The target is a two-component response regulator from Alcaligenaceae, possibly a single domain of it: MLAADGLLRIGLLEDDEDFRDELALGLEGFGFKVVFVRGDSASFYEALQAQACDIVILDANVPGDDGFSVATRLRAHGNLGIIMLTGRGALEDRVRGLEGGPTPI

The starting binder is a nanobody, numbered here sequentially along its chain: QVQLVESGGGLVRTGGSLRLSCAASGSISRGSDFKWYRQAPGLQREWIATINSRGRTAYASSVEGRFTGSRENEETVYLYLNNLEPEDTAVYYCEVNDDDLLAEYWGQGTQVTVSS

This is the structural model for those sequences.
């Protein structure tokens, strides 16, 4: 990965196609780089192994492991920021917080 | 595997217009996004536009309303630069993010210079 632009890299887990397009485009509008999106936990784990990212944004309701189980599994990853989607309105506020750097869990 | 070639840059007066193009060699996945960045001298590279795999677009606030992206086909996109200002002077880069293959490809850039 050649993210020499200094932008924080985001992996997104969301199975709703329209919503994940909206999220990804919105995050880029706030100055983040979305490096992959996936609709289920199994393909998300595969993408995370292949692409470095700084933050993951996880919807709780996806096929496979639910987003909270995904978060638990990923917490051992040390430097990875984890953000849970608990509602569409709250995401905009959380993304604004990311402009200053990773949000601790 | 994929090469990107930007073209259409040049010298233009304030208020002028240019059309940039980005063409990918070879096949890229249907899940690929095209993105435009620019880098002015002494500044960090700046995202300016995305044309996603479903044809949706988004723009940085600095260019919204003046720049328009369109996708010609799976391998080619355009960026229309209108009402250009000297602050738009930069090298413009095309990036393809092939989400299916988890691959990023970058072009070498095309220079845009806006004179007073």
């Amino acid at each position: 990965m050649l993210a020499a632009d200094g932008l924080l890299r985001i992996g997104l887990l969301e199975d709703d196609e329209d919503f994940r397009d909206e999220l990804a485009l919105g995050l880029e509008g706030f100055g983040f780089k979305v490096v992959f999106v996936r609709g289920d936990s199994a393909s998300f784990y595969e993408a995370l192994q292949a692409q470095a990212c700084d933050i993951v944004i996880l919807d709780a309701n996806v096929p496979g492991d639910d987003g909270f189980s995904v978060a638990t599994r990923l917490r051992a990853h040390g430097n990875l920021g984890i953000i849970m989607l608990t509602g569409r309105g709250a995401l905009e506020d959380r993304v604004r917080g990311l402009e200053g750097g990773p949000t601790p869990i | 595997q994929v090469q990107l070639v930007e073209s259409g840059g040049g010298l233009v007066r304030t208020g002028g217009s240019l059309r940039l193009s980005c063409a990918a060699s070879g096949s890229i996945s249907r899940g690929s996004d095209f993105k435009w960045y620019r880098q002015a001298p002494g500044l960090q590279r700046e995202w300016i536009a995305t044309i996603n795999s479903r044809g949706r677009t988004a723009y940085a606030s600095s260019v919204e309303g003046r720049f328009t992206g369109s996708r010609e086909n799976e391998e080619t996109v355009y960026l229309y630069l209108n009402n250009l200002e000297p602050e738009d002077t930069a090298v413009y880069y095309c990036e393809v993010n092939d989400d299916d293959l988890l691959a990023e490809y970058w072009g070498q850039g095309t220079q845009v210079t806006v004179s007073s």

On the target, the site includes a helical face bearing acidic Glu17, Asp18, Asp21 and Glu28 alongside hydrophobic Leu25. Next to it, a loop through Lys33, Val34 and Val35 leads into a strand carrying Phe36, Val37 and Arg38, with Leu7, Arg9, Ala47 and Gln51 nearby. The nanobody's CDR2 faces the helix, CDR3 follows the loop and strand, and its CDR1 residue Lys35 reaches both regions.

All structures and binding changes here come from computation, and none has been measured. Each variant is compared with the parent sequence, the best design up to that point.

## Variant 1: G31N

If G31N is tested, it should come out ahead of the parent sequence. Neither glycine nor asparagine at this CDR1 position makes lasting contact with the target, so the contacts do not explain the gain. Asn31 is carried forward.

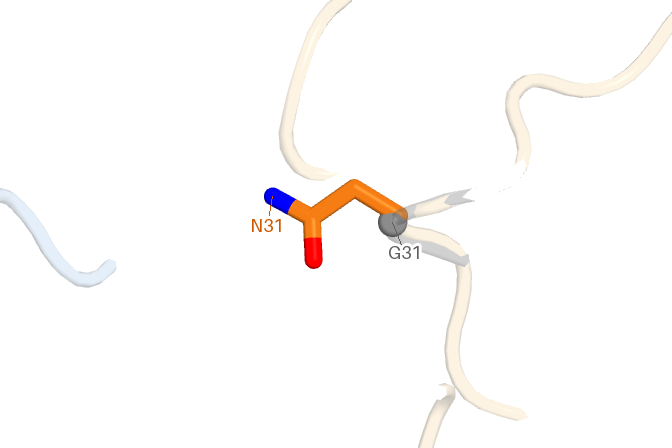
G31N is shown with the old side chain in gray and the new in orange; target residues, blue in these close-ups, are too distant to appear here. Dashes in these pictures mark polar contacts in a single prediction; the description keeps to bonds found in a majority of the models.

## Variant 2: D99Y/E104D

D99Y/E104D is expected to weaken binding. In CDR3, Asp99 forms a salt bridge with target Arg38 and a hydrogen bond to the Val37 backbone. Tyrosine gives up both and lies against Val35, Phe36 and Val37, keeping the main-chain bond to Arg38. Glu104 pairs with target Arg9 and Lys33, whereas the shorter aspartate only grazes Lys33.

Binder Asn97 also loses its bond to the target's Val34 backbone, and binder Asp33 approaches the similarly charged Glu28. Added nonpolar contact apparently fails to repay these costs, and the parent stays.

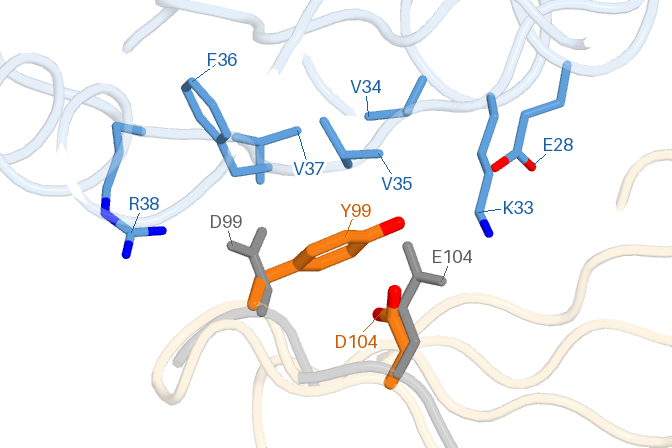
D99Y/E104D is shown with target Lys33 through Arg38 and Glu28.

## Variant 3: N52Y/D99N

N52Y/D99N: a much worse binder by prediction, with no reliable placement on the target. In the parent, CDR2's Asn52 sits at the fringe of target Asp21 and Leu25, where a tyrosine ring may not fit. Asn99 removes the charge facing Arg38. This variant cannot separate the effects, and it is dropped.

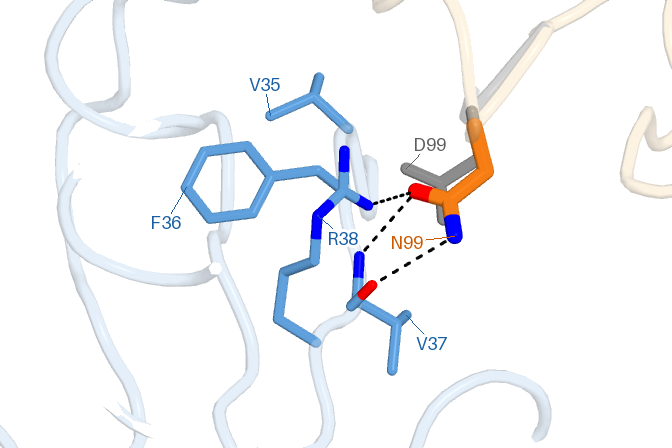
D99N is shown with target Val35, Phe36, Val37 and Arg38.

## Variant 4: R54Y/L102Y

Under R54Y/L102Y, the modelled interface becomes far weaker. Arg54 in CDR2 forms salt bridges with target Glu17, Asp18 and Asp21, while neutral tyrosine finds no steady partner. In CDR3, Leu102 rests against target Phe36, Ala47 and Gln51; Tyr102 meets Ala47 and Ala50 but leaves Phe36.

Binder Lys35 and Asn97 also release the target's Val34 backbone, despite new framework contacts near Asp5. Removing a positive charge from the acidic patch is a plausible major cost, although it is not isolated. Neither replacement is kept.

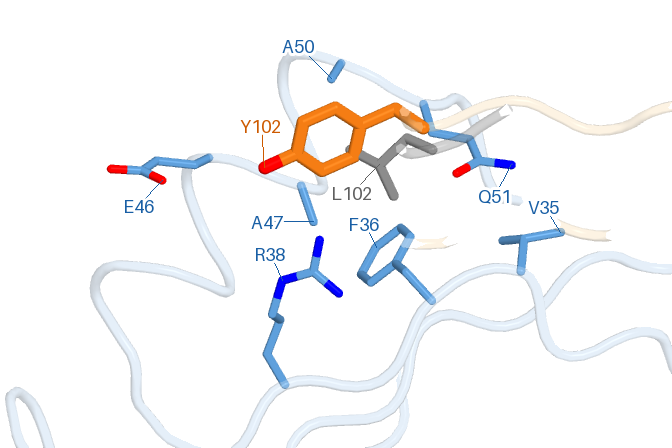
L102Y is shown with target Phe36, Ala47, Ala50, Gln51 and their neighbors.

## Variant 5: K35I/R56A/E95D/N97W

The K35I/R56A/E95D/N97W variant shows far poorer predicted binding and no dependable binding mode. In the parent, Lys35 pairs with target Glu28 and joins Asn97 in bonding to the Val34 backbone. Arg56 bonds to the target's Asp18 backbone and covers Asp21 and Leu25, while Glu95 pairs with Lys33. Isoleucine and alanine cannot supply those polar interactions, and tryptophan adds considerable bulk, but no single cause can be assigned. The parent stands.

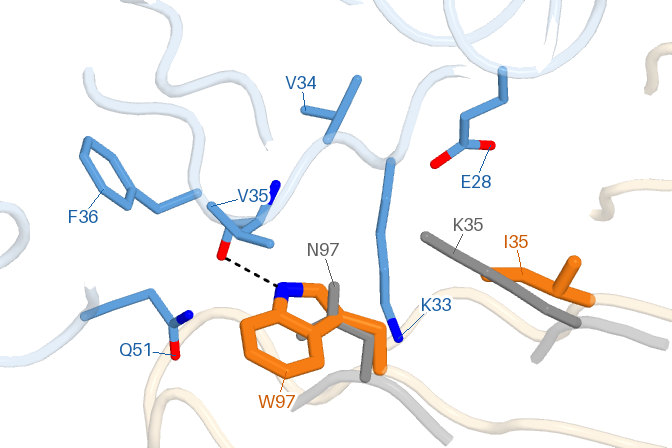
N97W and K35I are shown with target Glu28, Lys33, Val34, Val35 and Phe36.

## Variant 6: K35N/R56F/A58Q/D99Y

In a test, K35N/R56F/A58Q/D99Y should fall far behind the parent sequence, and its position on the target is uncertain. It removes the charges of Lys35, Arg56 and Asp99, which face target Glu28, Asp21 and Arg38 respectively. It also puts a longer, polar glutamine where CDR2's Ala58 touches target Leu25. Lost charge complementarity and crowding could both contribute. Nothing is carried forward.

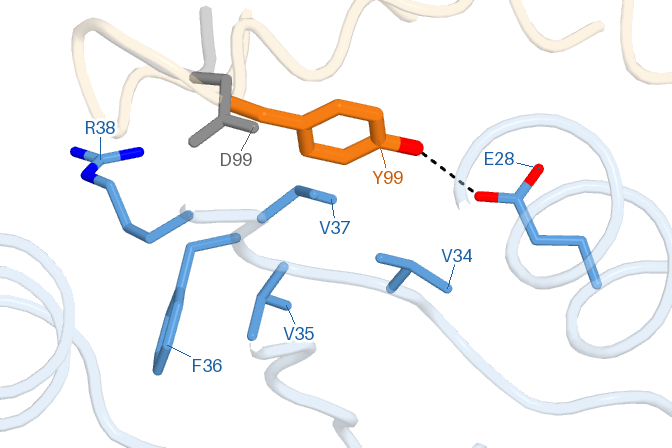
D99Y is shown with target Val34 through Arg38 and Glu28.

## Variant 7: N52F/R54I/R56W/T57A

N52F/R54I/R56W/T57A is expected to weaken binding greatly, and no credible complex emerges. Asn52 and Thr57 have only marginal contacts in the parent, but Arg54 and Arg56 engage the target's acidic helix. A largely hydrophobic CDR2 probably suits those carboxylates poorly, even with Leu25 close by. The parent is retained.

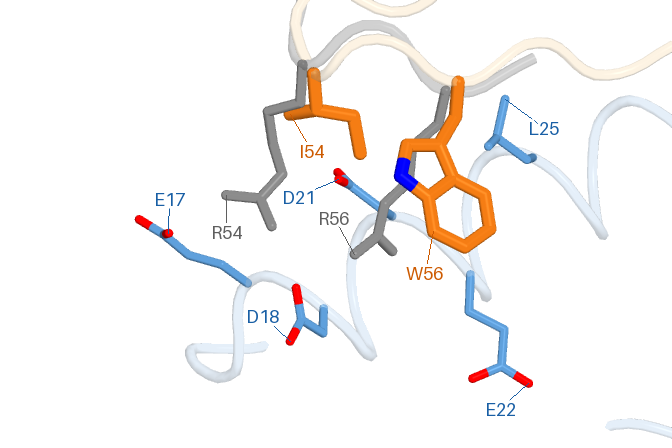
R56W and R54I are overlaid on the parent's pose, with target Glu17, Asp18, Asp21, Glu22 and Leu25.

## Variant 8: N52S/D99Y

N52S/D99Y: a worse binder, as modelled. Ser52 turns asparagine's slight contacts into a hydrogen bond with target Asp21 and closer contact with Leu25, but binder Arg54 and Arg56 lose their interactions with Asp21. Tyr99 spreads along target Val34 to Val37 and bonds to the Val34 backbone, which binder Asn97 releases. As in variant 2, Asp99's Val37 bond and Arg38 salt bridge disappear. The new contacts seem to come at the expense of existing ones, and the variant is set aside.

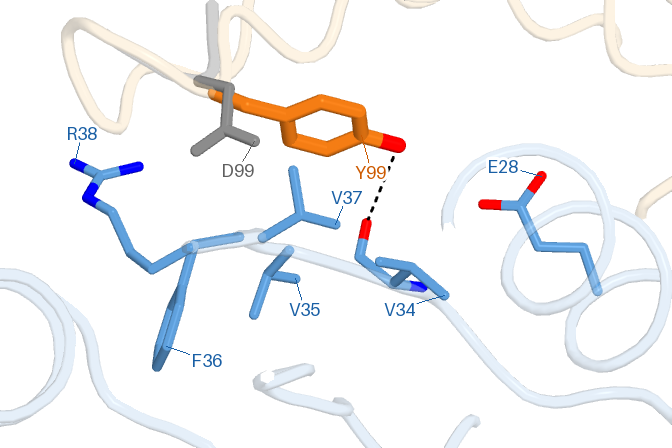
D99Y is shown beside target Glu28, Val34, Val35, Phe36, Val37 and Arg38.

## Variant 9: T50N/E95R

Under T50N/E95R, the predicted interface becomes much weaker and has no trustworthy geometry. CDR2's Thr50 normally touches target Leu25 and hydrogen-bonds to Glu28; asparagine lacks its methyl group. Arg95 puts a positive charge where glutamate pairs with target Lys33, which is likely repulsive. Either change could be responsible, and neither is kept.

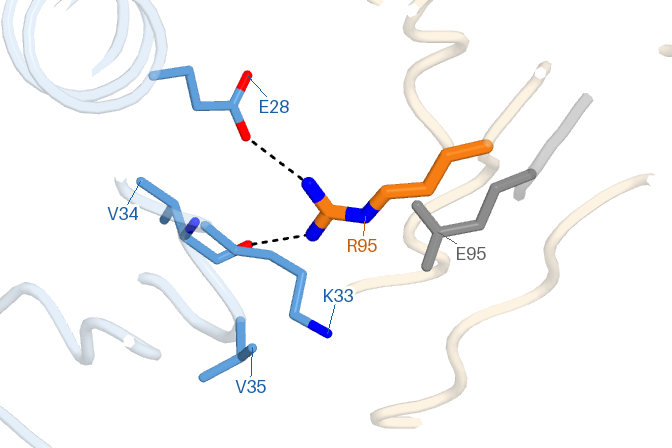
E95R is shown with target Glu28, Lys33, Val34 and Val35.

## Variant 10: R30S/T57I/D99N/E104D

The R30S/T57I/D99N/E104D variant shows better predicted binding. Position 30 stays clear of the target, and Ile57 only brushes Leu25, as threonine does. Asn99 preserves the backbone bonds with target Val37 and Arg38, exchanging the salt bridge for a hydrogen bond and easing off Phe36. Asp104 keeps target Lys33 but loses Arg9, and binder Asn97 loses its Val34 bond.

These contacts do not account for the gain, and no replacement can be credited alone. They do suggest that position 99 needs no charge, which points toward Tyr52 as the difficulty in variant 3. All four replacements enter the parent sequence.

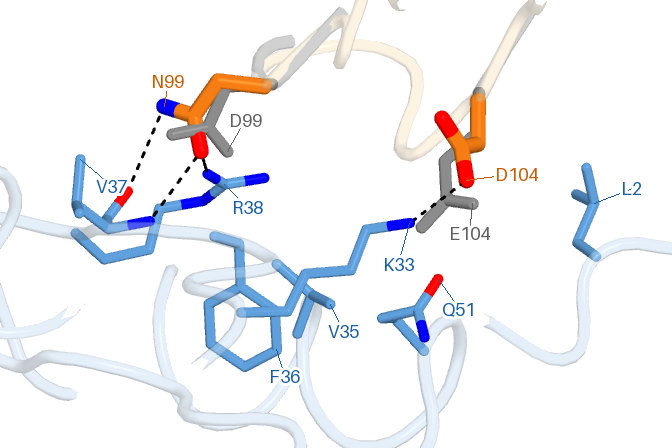
D99N and E104D are shown with target Lys33, Val35, Phe36, Val37, Arg38 and their neighbors.

## Variant 11: T50S

If tested, T50S should trail the parent sequence. Serine keeps the hydrogen bond to target Glu28 but loses contact with Leu25, suggesting that threonine's methyl group matters. Binder Arg56 also loses a salt bridge with Asp21, while Trp106 gains contact with target Leu2. Thr50 stays.

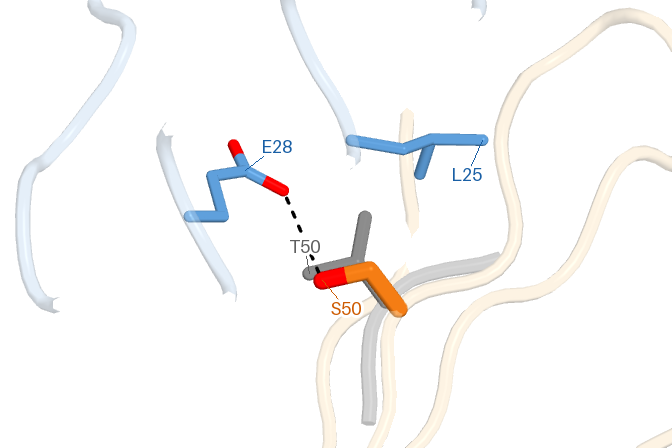
T50S is shown with target Leu25 and Glu28.

## Variant 12: T50H

T50H is expected to weaken binding sharply. Histidine touches target Leu25 and Glu28 but lacks threonine's hydrogen bond to Glu28, and binder Arg56 again loses its salt bridge with Asp21. Together with the serine result, this suggests that the position needs a compact side chain offering both a hydroxyl and nonpolar contact. Thr50 is retained.

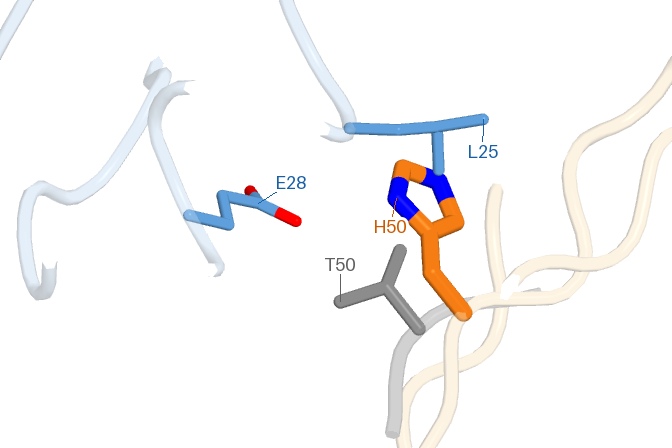
T50H is shown with target Leu25 and Glu28.

## Variant 13: N52G/R54T/N99Q/L102M

N52G/R54T/N99Q/L102M: a far worse predicted binder, with no well-defined orientation. Glycine cannot make the hydrogen bond that Asn52 now forms with target Asp21, and threonine cannot replace Arg54's salt bridges. Gln99 lengthens the side chain bonded to the target strand, while Met102 puts a more flexible chain where leucine meets Phe36. The causes are entangled, though Arg54 is again missing from a poor variant. The parent is unchanged.

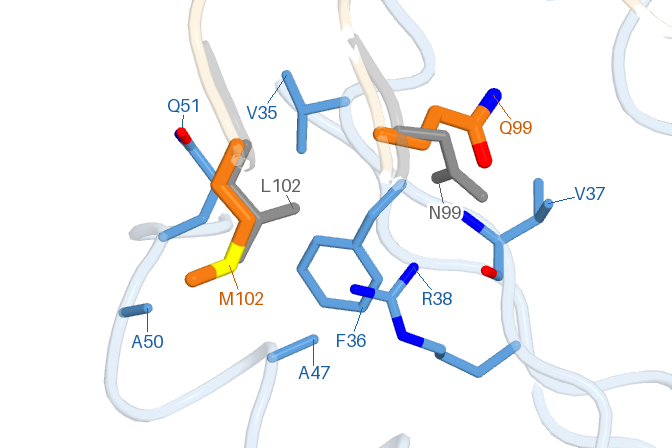
L102M and N99Q are overlaid on the parent's pose, with target Val35 through Arg38, Ala47, Ala50 and Gln51.

## Variant 14: E95D/D104E

Under E95D/D104E, the computed interface becomes stronger. The shorter Asp95 keeps the salt bridge with target Lys33. The restored Glu104 reaches Arg9 as well as Lys33, although it comes close to the target's acidic Asp5. Framework Tyr37 gains contact with target Leu7 and Lys33, while binder Lys35 moves near the similarly charged Lys33. A closer fit around Lys33 may outweigh these repulsions. Both replacements are carried forward.

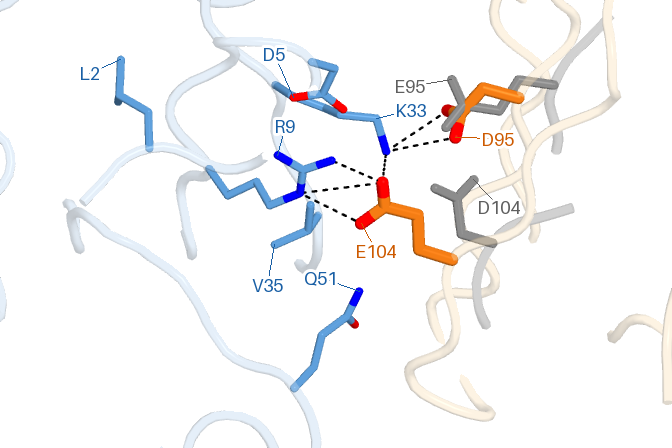
D104E and E95D are shown with target Asp5, Arg9, Lys33 and their neighbors.

## Variant 15: N99Y/E104D

The N99Y/E104D variant shows poorer binding in the prediction. Tyr99 lies along target Val34 to Val37 and bonds to the Val34 backbone, but gives up asparagine's side-chain bonds to Val37 and Arg38. Asp104 retains target Lys33 and withdraws from Arg9 and Asp5. Binder Tyr37 and Asn97 both lose contact with Lys33. The thinner polar network may explain the decline, and the parent stays.

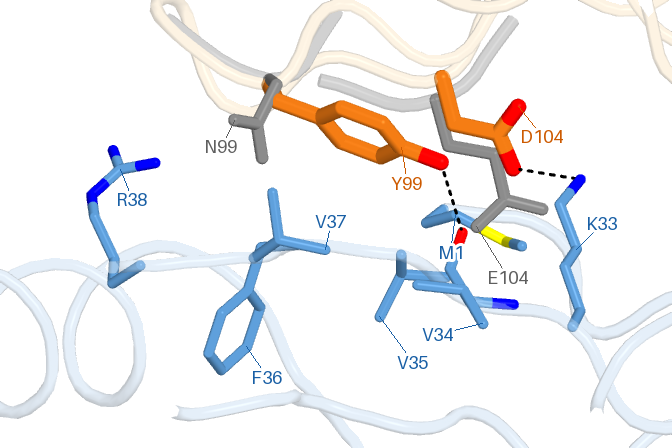
N99Y/E104D is shown with target Lys33 through Arg38 and Met1.

## Variant 16: E104D

If E104D is tested alone, it should come out about level with the parent sequence. Aspartate keeps the Lys33 salt bridge and stays near target Asp5, but loses Arg9. Binder Tyr37 and Asn97 release Lys33, while Asn97 finds the target's Val35 backbone and Trp106 bonds to Asp5.

The Arg9 salt bridge thus seems dispensable, making Asp95 the likelier source of the gain in variant 14. Glu104 remains.

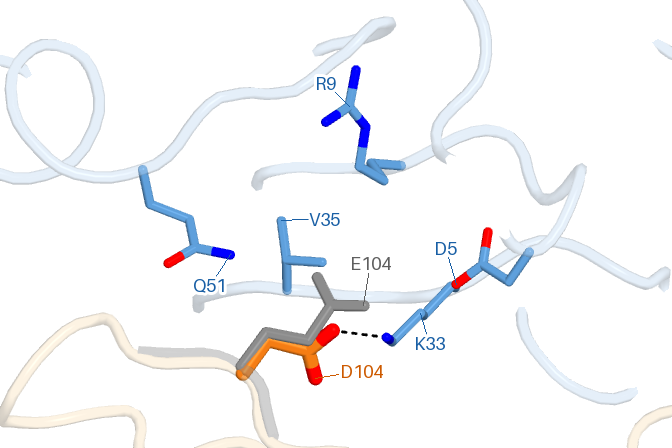
E104D is shown with target Asp5, Arg9, Lys33, Val35 and Gln51.

## Variant 17: N99Y

N99Y alone is expected to weaken binding substantially. The ring again covers target Val34 to Val37 and bonds to the Val34 backbone, at the cost of asparagine's side-chain bonds to Val37 and Arg38. Binder Asn97 loses target Lys33, and framework Arg45 loses Asp5. This isolates tyrosine as unfavorable, probably because the strand rewards well-placed hydrogen bonds more than added surface. The contacts do not explain why the penalty is milder alongside Asp104. Asn99 stays.

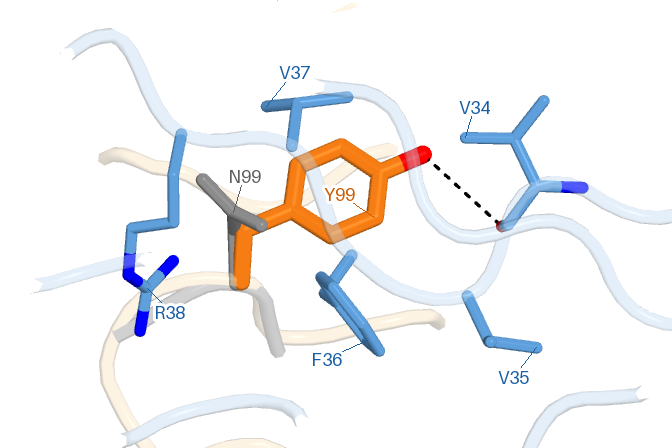
N99Y is shown with target Val34, Val35, Phe36, Val37 and Arg38.

## Variant 18: N99T/L102W

N99T/L102W: a much worse binder, as computed. Thr99 keeps its bonds to target Arg38 and touches Phe36, but misses the Val37 backbone. Trp102 retains target Ala47 and Ala50 and adds Gln51, yet loses leucine's contact with Phe36, as tyrosine does in variant 4. Binder Tyr37 and Asn97 also release Lys33. Either replacement could disturb the seating of CDR3, and neither is kept.

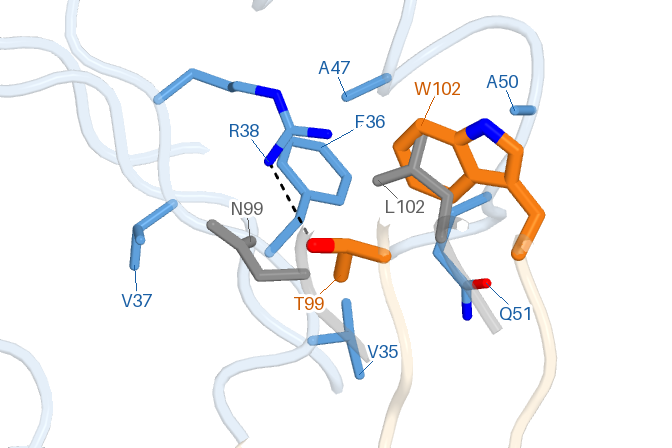
L102W and N99T are shown with target Phe36, Val37, Arg38, Ala47, Ala50, Gln51 and Val35.

## The resulting design

The best design overall is variant 14: QVQLVESGGGLVRTGGSLRLSCAASGSISSNSDFKWYRQAPGLQREWIATINSRGRIAYASSVEGRFTGSRENEETVYLYLNNLEPEDTAVYYCDVNDNDLLAEYWGQGTQVTVSS

It differs from the start by R30S/G31N/T57I/E95D/D99N. Its predicted binding is far better, and its interface is modelled with confidence.

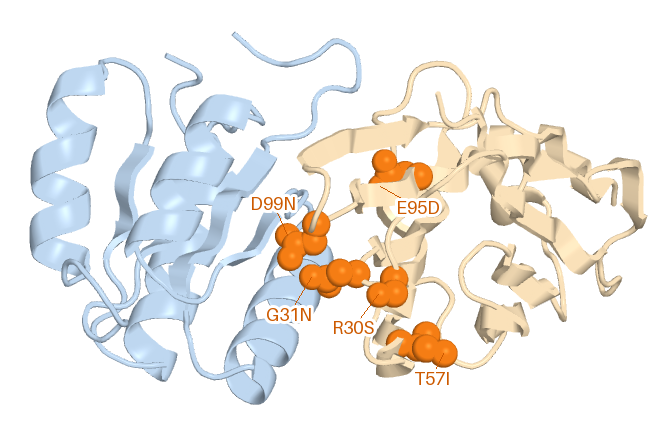
The final complex is shown with the target in pale blue, the binder in pale orange and the side chains that differ from the start as orange spheres.

## What the target wants

Along the target helix, the predictions favor positive charge: binder Arg54 against Glu17, Asp18 and Asp21, Arg56 beside it, and Lys35 against Glu28 and the Val34 backbone. Every variant that replaces these residues fares much worse, though always with other replacements present. Evidence is more direct for Thr50, which serves both target Leu25 and Glu28. Small Ala58 and framework Trp47 complete this face.

Around target Lys33, the predictions favor acidic side chains, apparently aspartate at binder position 95 and either acid at 104. At the strand, they favor a short polar residue at 99 that can bond to both Val37 and Arg38, with Leu102 resting against Phe36 and Ala47. Ser30, Asn31 and Ile57 accompany predicted gains without a clear interface role.

The predictions argue against tyrosine at 99 and serine or histidine at 50. With less certainty, they also disfavor aromatic rings at 52 or 102, positive charge at 95, and a hydrophobic CDR2 facing the acidic helix.